Student: The target is a transcriptional repressor from Chloroflexota, possibly just one domain of it. Its sequence is: MRPHLRTAEELVALLRARGKKVTSQRVLIYRMLLADRSHPTAEQLHSRLKEQLPGLSLTTVYTALNDLVQAGEVRRFEAGDGSVHFDPEMRPHAELVCVQCGRIDDAPTDRQSARMPRRLHGYQILQRTELLHGVCPTCQEAPGNGTATPHASGLRT
The starting design is a 94-residue minibinder: MLEKLRKKLKAKKILDKVMKLHKRYKGGDEKALDEIMDLLNENYDDIKDAFDMPGPASKASLLVAIRKEFYPDVDDYPGSEFDELLKEVAKREQ
Where is the site?

Tutor: It spans a helical surface, including target L58, T59, Y62, T63 and N66, and a strand carrying R76, F77 and E78. The binder meets it mainly through helices 3 and 4 and nearby loops. All structures and binding effects here are computed predictions, not laboratory measurements.

Student: With the starting design as the baseline, does V64M improve affinity?

Tutor: No, predicted affinity drops sharply. V64, in binder helix 3, rests against target Y62 and T63, whereas the mutant has no reliable bound arrangement. The longer methionine may not fit that space. Valine stays.

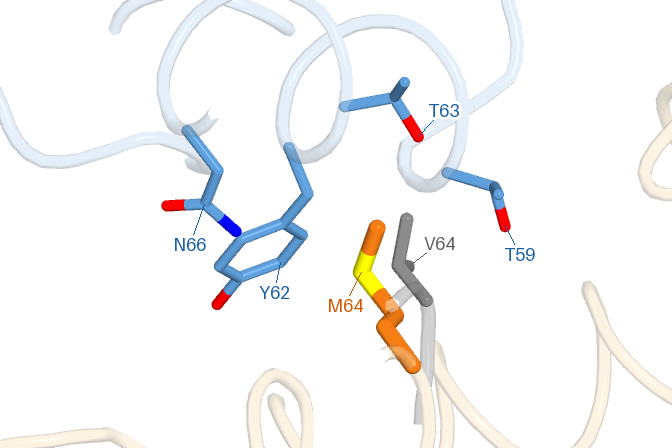
V64M near target T59, Y62, T63 and N66, with the old side chain gray, the new one orange and target residues blue. The close-ups each come from a single predicted structure, whose polar contacts are dashed; only those that persist from model to model count as bonds in the text.

Student: Predict the consequence of K68Q for target engagement.

Tutor: Much stronger engagement is predicted. Lysine in helix 3 lies against target T63. Glutamine keeps that contact and adds hydrogen bonds to target N66 and D67, plausibly because its amide can both donate and accept them. Elsewhere, binder K87 gains contact with target L58, while binder S61 and D76 lose backbone hydrogen bonds. This mutant becomes the baseline.

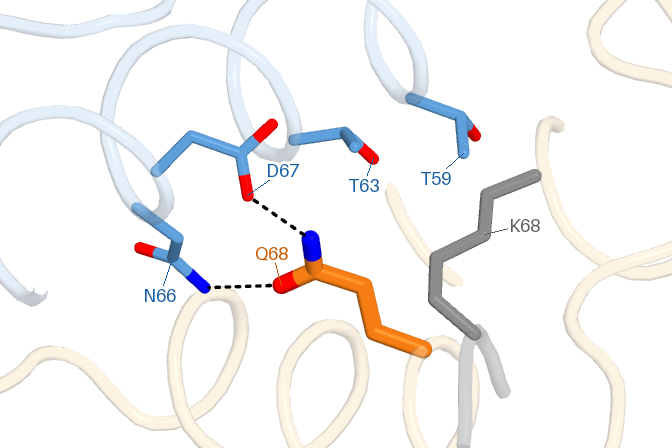
K68Q with target T59, T63, N66 and D67.

Student: Estimate whether G55A with A90V improves, impairs or maintains binding.

Tutor: It is expected to impair binding greatly. Binder loop position 55 only grazes target Q127 either way. In helix 4, A90 touches target E43, and valine also reaches Y62, but binder P56 and K87 lose contact with target R76 and L58, respectively. Added bulk or a less flexible loop could be responsible.

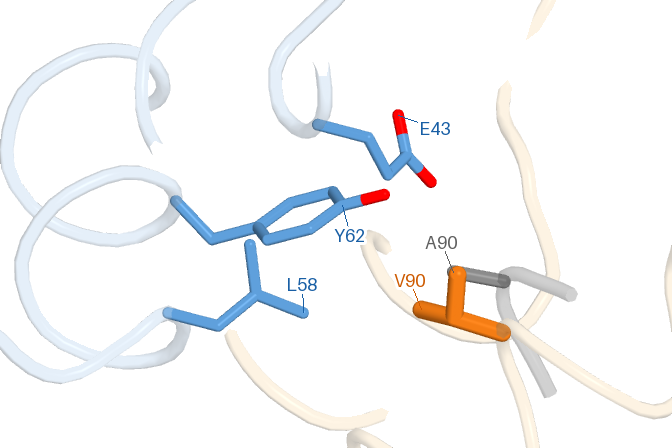
A90V with target E43, L58 and Y62.

Student: Does S61Y with K87S improve affinity?

Tutor: No, computed affinity falls steeply. S61 in helix 3 touches target Y62, and tyrosine adds contact with R76 and a hydrogen bond to N66. However, serine at 87 in helix 4 hardly reaches lysine's partner, target L58, and binder P54 and V64 lose contact with target V69 and T63. The ring may displace its neighbours, though neither substitution is tested alone.

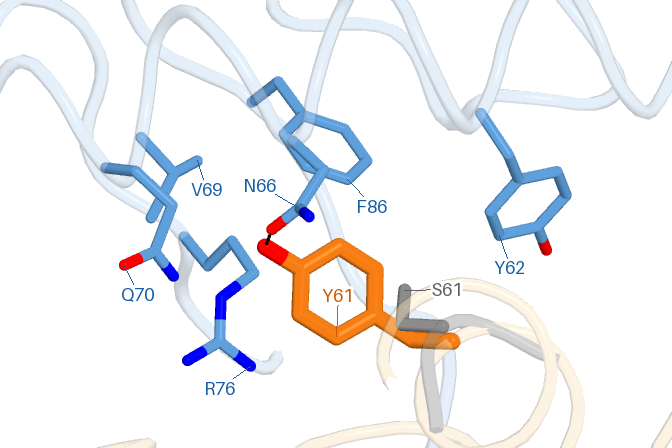
S61Y with target Y62, N66, V69, Q70, R76 and F86.

Student: What does D76N do to engagement?

Tutor: Engagement is predicted to weaken. Binder loop residue D76 sits against target T59, while asparagine only skims S57, T59 and T60. The two side chains are similar in size, so the negative charge may help position this loop.

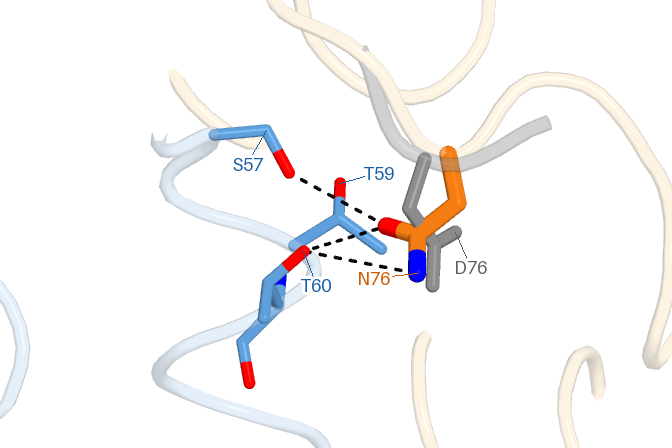
D76N with target S57, T59 and T60.

Student: Does M53E improve, impair or maintain binding?

Tutor: It severely impairs modelled binding. M53, in a binder loop, only brushes target Q70 and R76, yet the mutant cannot be placed on the target with confidence. Such faint contacts don't explain the loss.

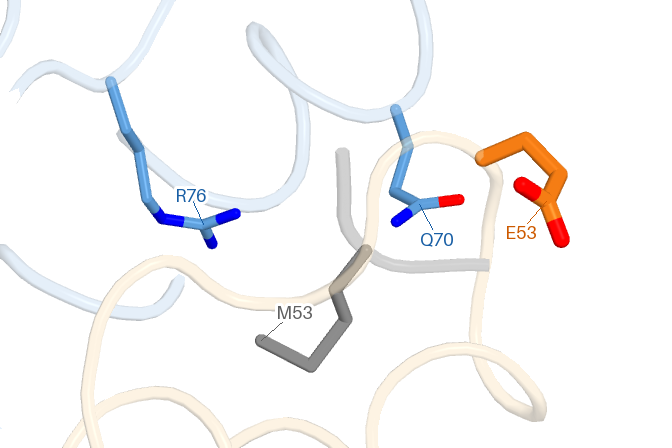
M53E overlaid on the baseline's pose, with target Q70 and R76.

Student: Can you tell me whether A90K improves affinity?

Tutor: Predicted affinity drops a long way. A90 lies against target E43, so lysine might seem to offer a salt bridge, but no dependable complex emerges. Together with the mutant containing A90V, this suggests there is little room here.

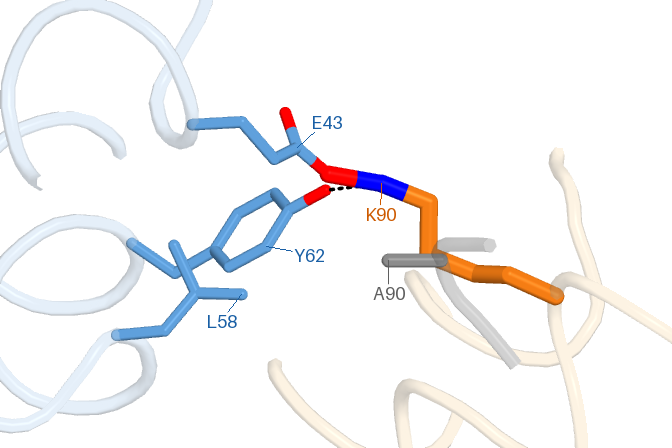
A90K with target E43, L58 and Y62.

Student: Predict how A65P affects engagement.

Tutor: Far weaker engagement is expected. A65 scarcely meets target N66, but it lies in helix 3, beside binder V64. Proline lacks the backbone hydrogen that a helix uses for bonding and probably distorts this one. The mutant has no convincing docked position.

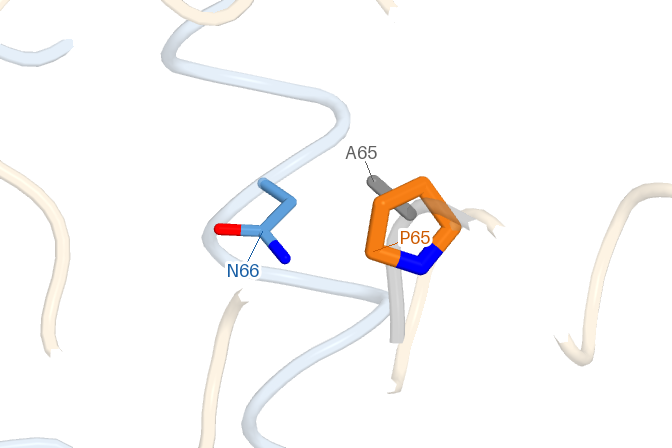
A65P with target N66.

Student: Estimate the effect of S61E with R67K on binding.

Tutor: Predicted binding is roughly maintained. Both sit in helix 3. Glutamate keeps serine's contact with target Y62, reaches target F86 and forms a salt bridge with R76. Lysine touches target T59 as arginine does, and binder D76 gains backbone hydrogen bonds to target S57 and T60. The cost of stripping water from a charge may offset these additions. The baseline stands.

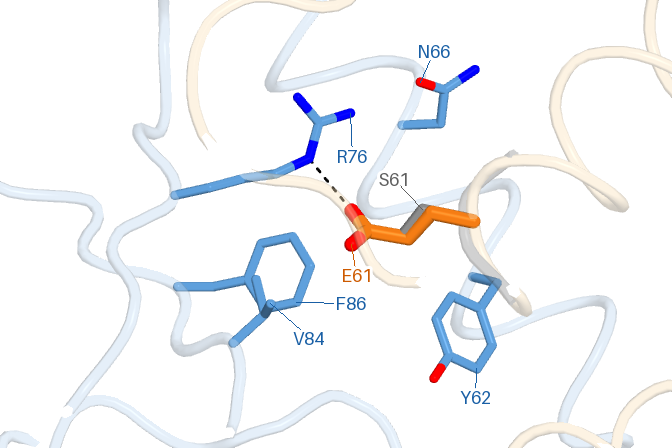
S61E with target Y62, N66, R76, V84 and F86.

Student: Does P56K improve affinity?

Tutor: No, modelled affinity falls heavily, and the mutant's placement is uncertain. Binder loop residue P56 nestles against target R76, F77 and E78. Its compact ring probably both shapes the loop and fits the strand, which a flexible, charged lysine would struggle to do.

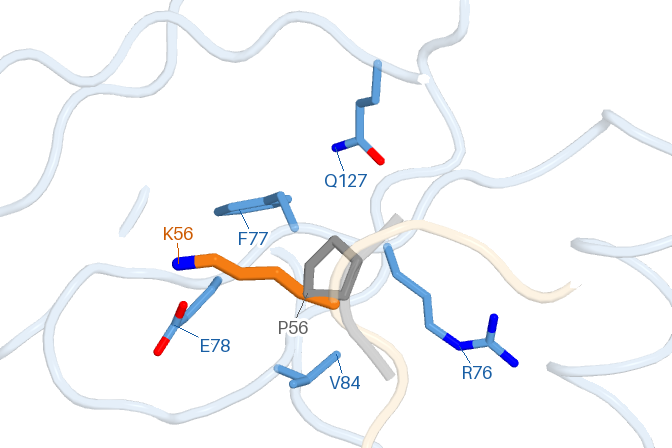
P56K overlaid on the baseline's pose, with target R76, F77, E78, V84 and Q127.

Student: What is the consequence of F51Y with Q68R for engagement?

Tutor: Computed engagement is much weaker. Position 51 in helix 2 remains in marginal contact with target Q70. Arginine at 68 still touches target T63 and forms a salt bridge with D67, but loses the N66 hydrogen bond and approaches the target's positive K20 and R26. Repulsion is plausible, although F51Y may contribute too.

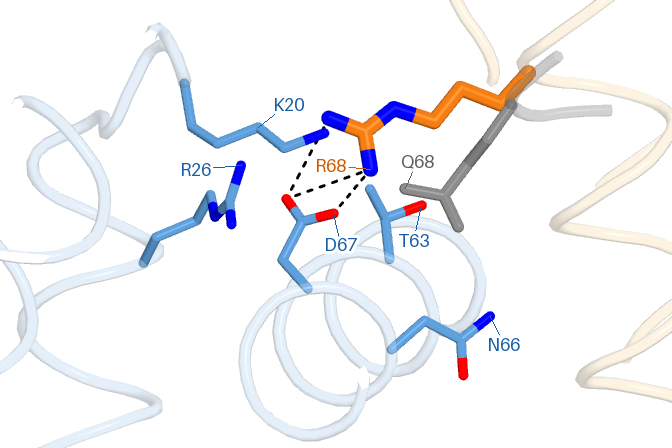
Q68R with target K20, R26, T63, N66 and D67.

Student: Does S61D with F82V improve, impair or maintain binding?

Tutor: It is predicted to impair binding badly. In the baseline, S61 meets target Y62 and F82, in helix 4, leans on target T59. The mutant yields no trustworthy complex. Losing aromatic bulk, introducing a charge, or both could account for that.

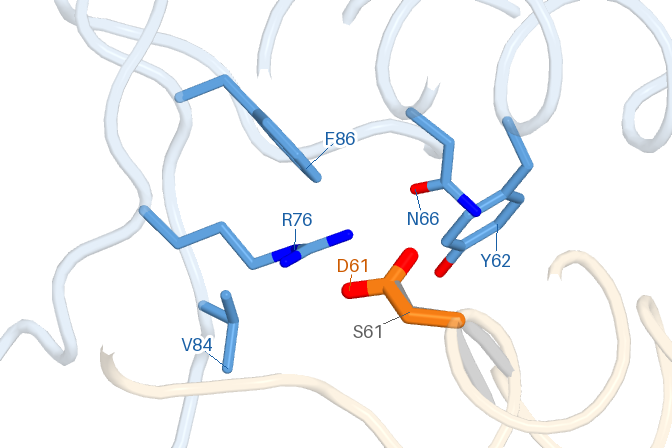
S61D overlaid on the baseline's pose, with target Y62, N66, R76, V84 and F86.

Student: Does R67Y with D83E improve affinity?

Tutor: Yes, predicted affinity improves. D83 in helix 4 touches target S57 and hydrogen-bonds to the backbone of L58 and T59 and to the T59 side chain. Glutamate preserves all this and also rests against L58, perhaps through its extra reach. Tyrosine at 67 largely gives up arginine's contact with target T59. Elsewhere, binder D75 gains a salt bridge with target R26, while binder K87 slips from target L58. Neither substitution can be credited alone, and both join K68Q in the baseline.

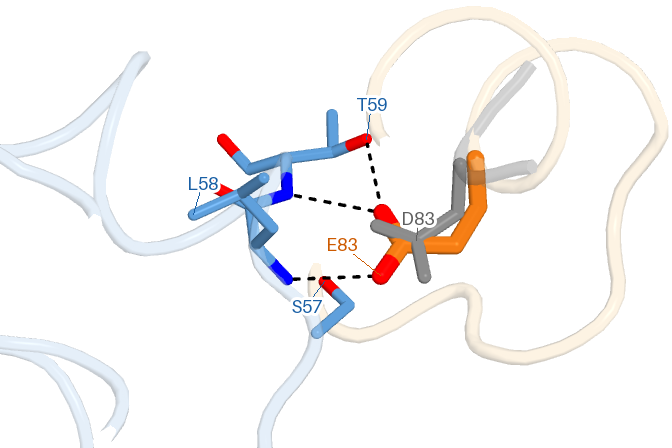
D83E with target S57, L58 and T59.

Student: Predict the consequence of S58H for engagement.

Tutor: Expected engagement is far weaker. Serine and histidine at this binder loop position both touch target V84, but binder P56 loses contact with target R76. The larger ring may nudge the loop away from the strand.

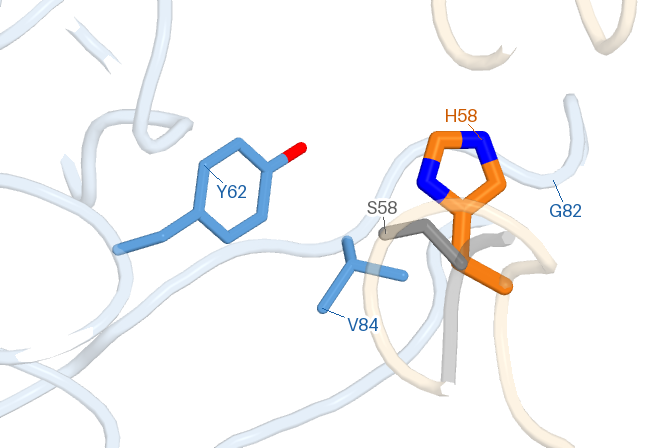
S58H with target Y62, G82 and V84.

Student: Estimate whether K87Q improves, impairs or maintains binding.

Tutor: It is expected to leave binding about the same. Glutamine settles against target L58, which lysine now hardly reaches. Binder V74 also gains contact with target T59 and T63, and binder D75 with target T23. These contacts bring no evident benefit, so lysine stays.

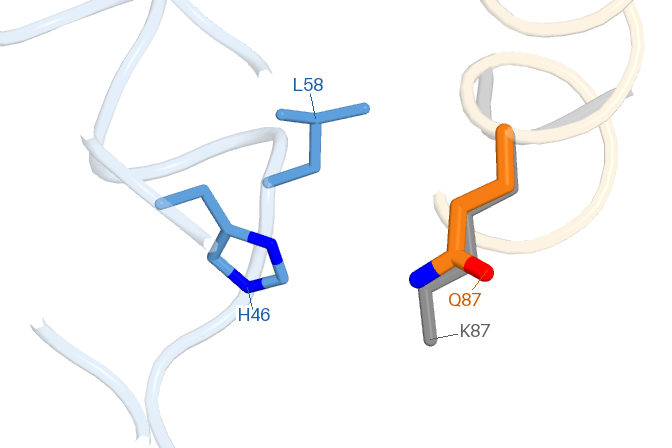
K87Q with target H46 and L58.

Student: Which design is best overall?

Tutor: The one carrying R67Y, K68Q and D83E. Its predicted binding is far better than the start's, with a confidently modelled interface. Its sequence is: MLEKLRKKLKAKKILDKVMKLHKRYKGGDEKALDEIMDLLNENYDDIKDAFDMPGPASKASLLVAIYQEFYPDVDDYPGSEFEELLKEVAKREQ

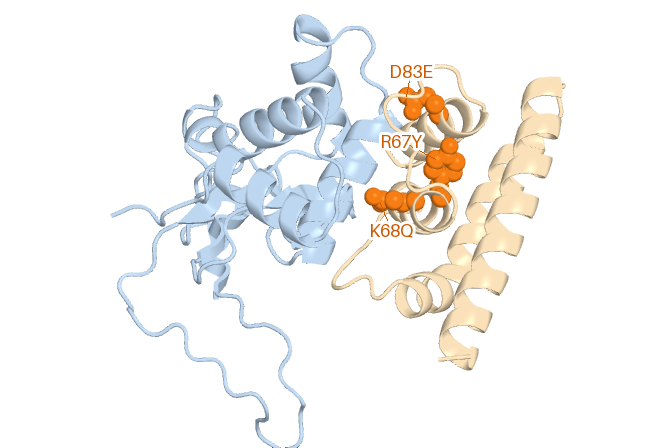
The final complex, with the target pale blue, the binder pale orange and side chains that differ from the start as orange spheres.

Student: What does this target want from a binder?

Tutor: The predictions favor glutamine at binder position 68 to hydrogen-bond with target N66 and D67, and a carboxylate at 83 facing the backbone of target L58 and T59, best as glutamate paired with binder Y67. They also favor an acidic binder loop, retaining D76 and placing D75 by target R26.

For packing, the favored design keeps compact V64 against target Y62 and T63, rigid P56 against the strand, and hydrophobic binder F82 and L86 around target T59. Binder positions 58 and 90 fare best small.

The predictions discourage proline within helix 3, glutamate at binder position 53 and, less certainly, arginine at 68. Extra contacts alone are a poor guide, especially when existing ones are lost.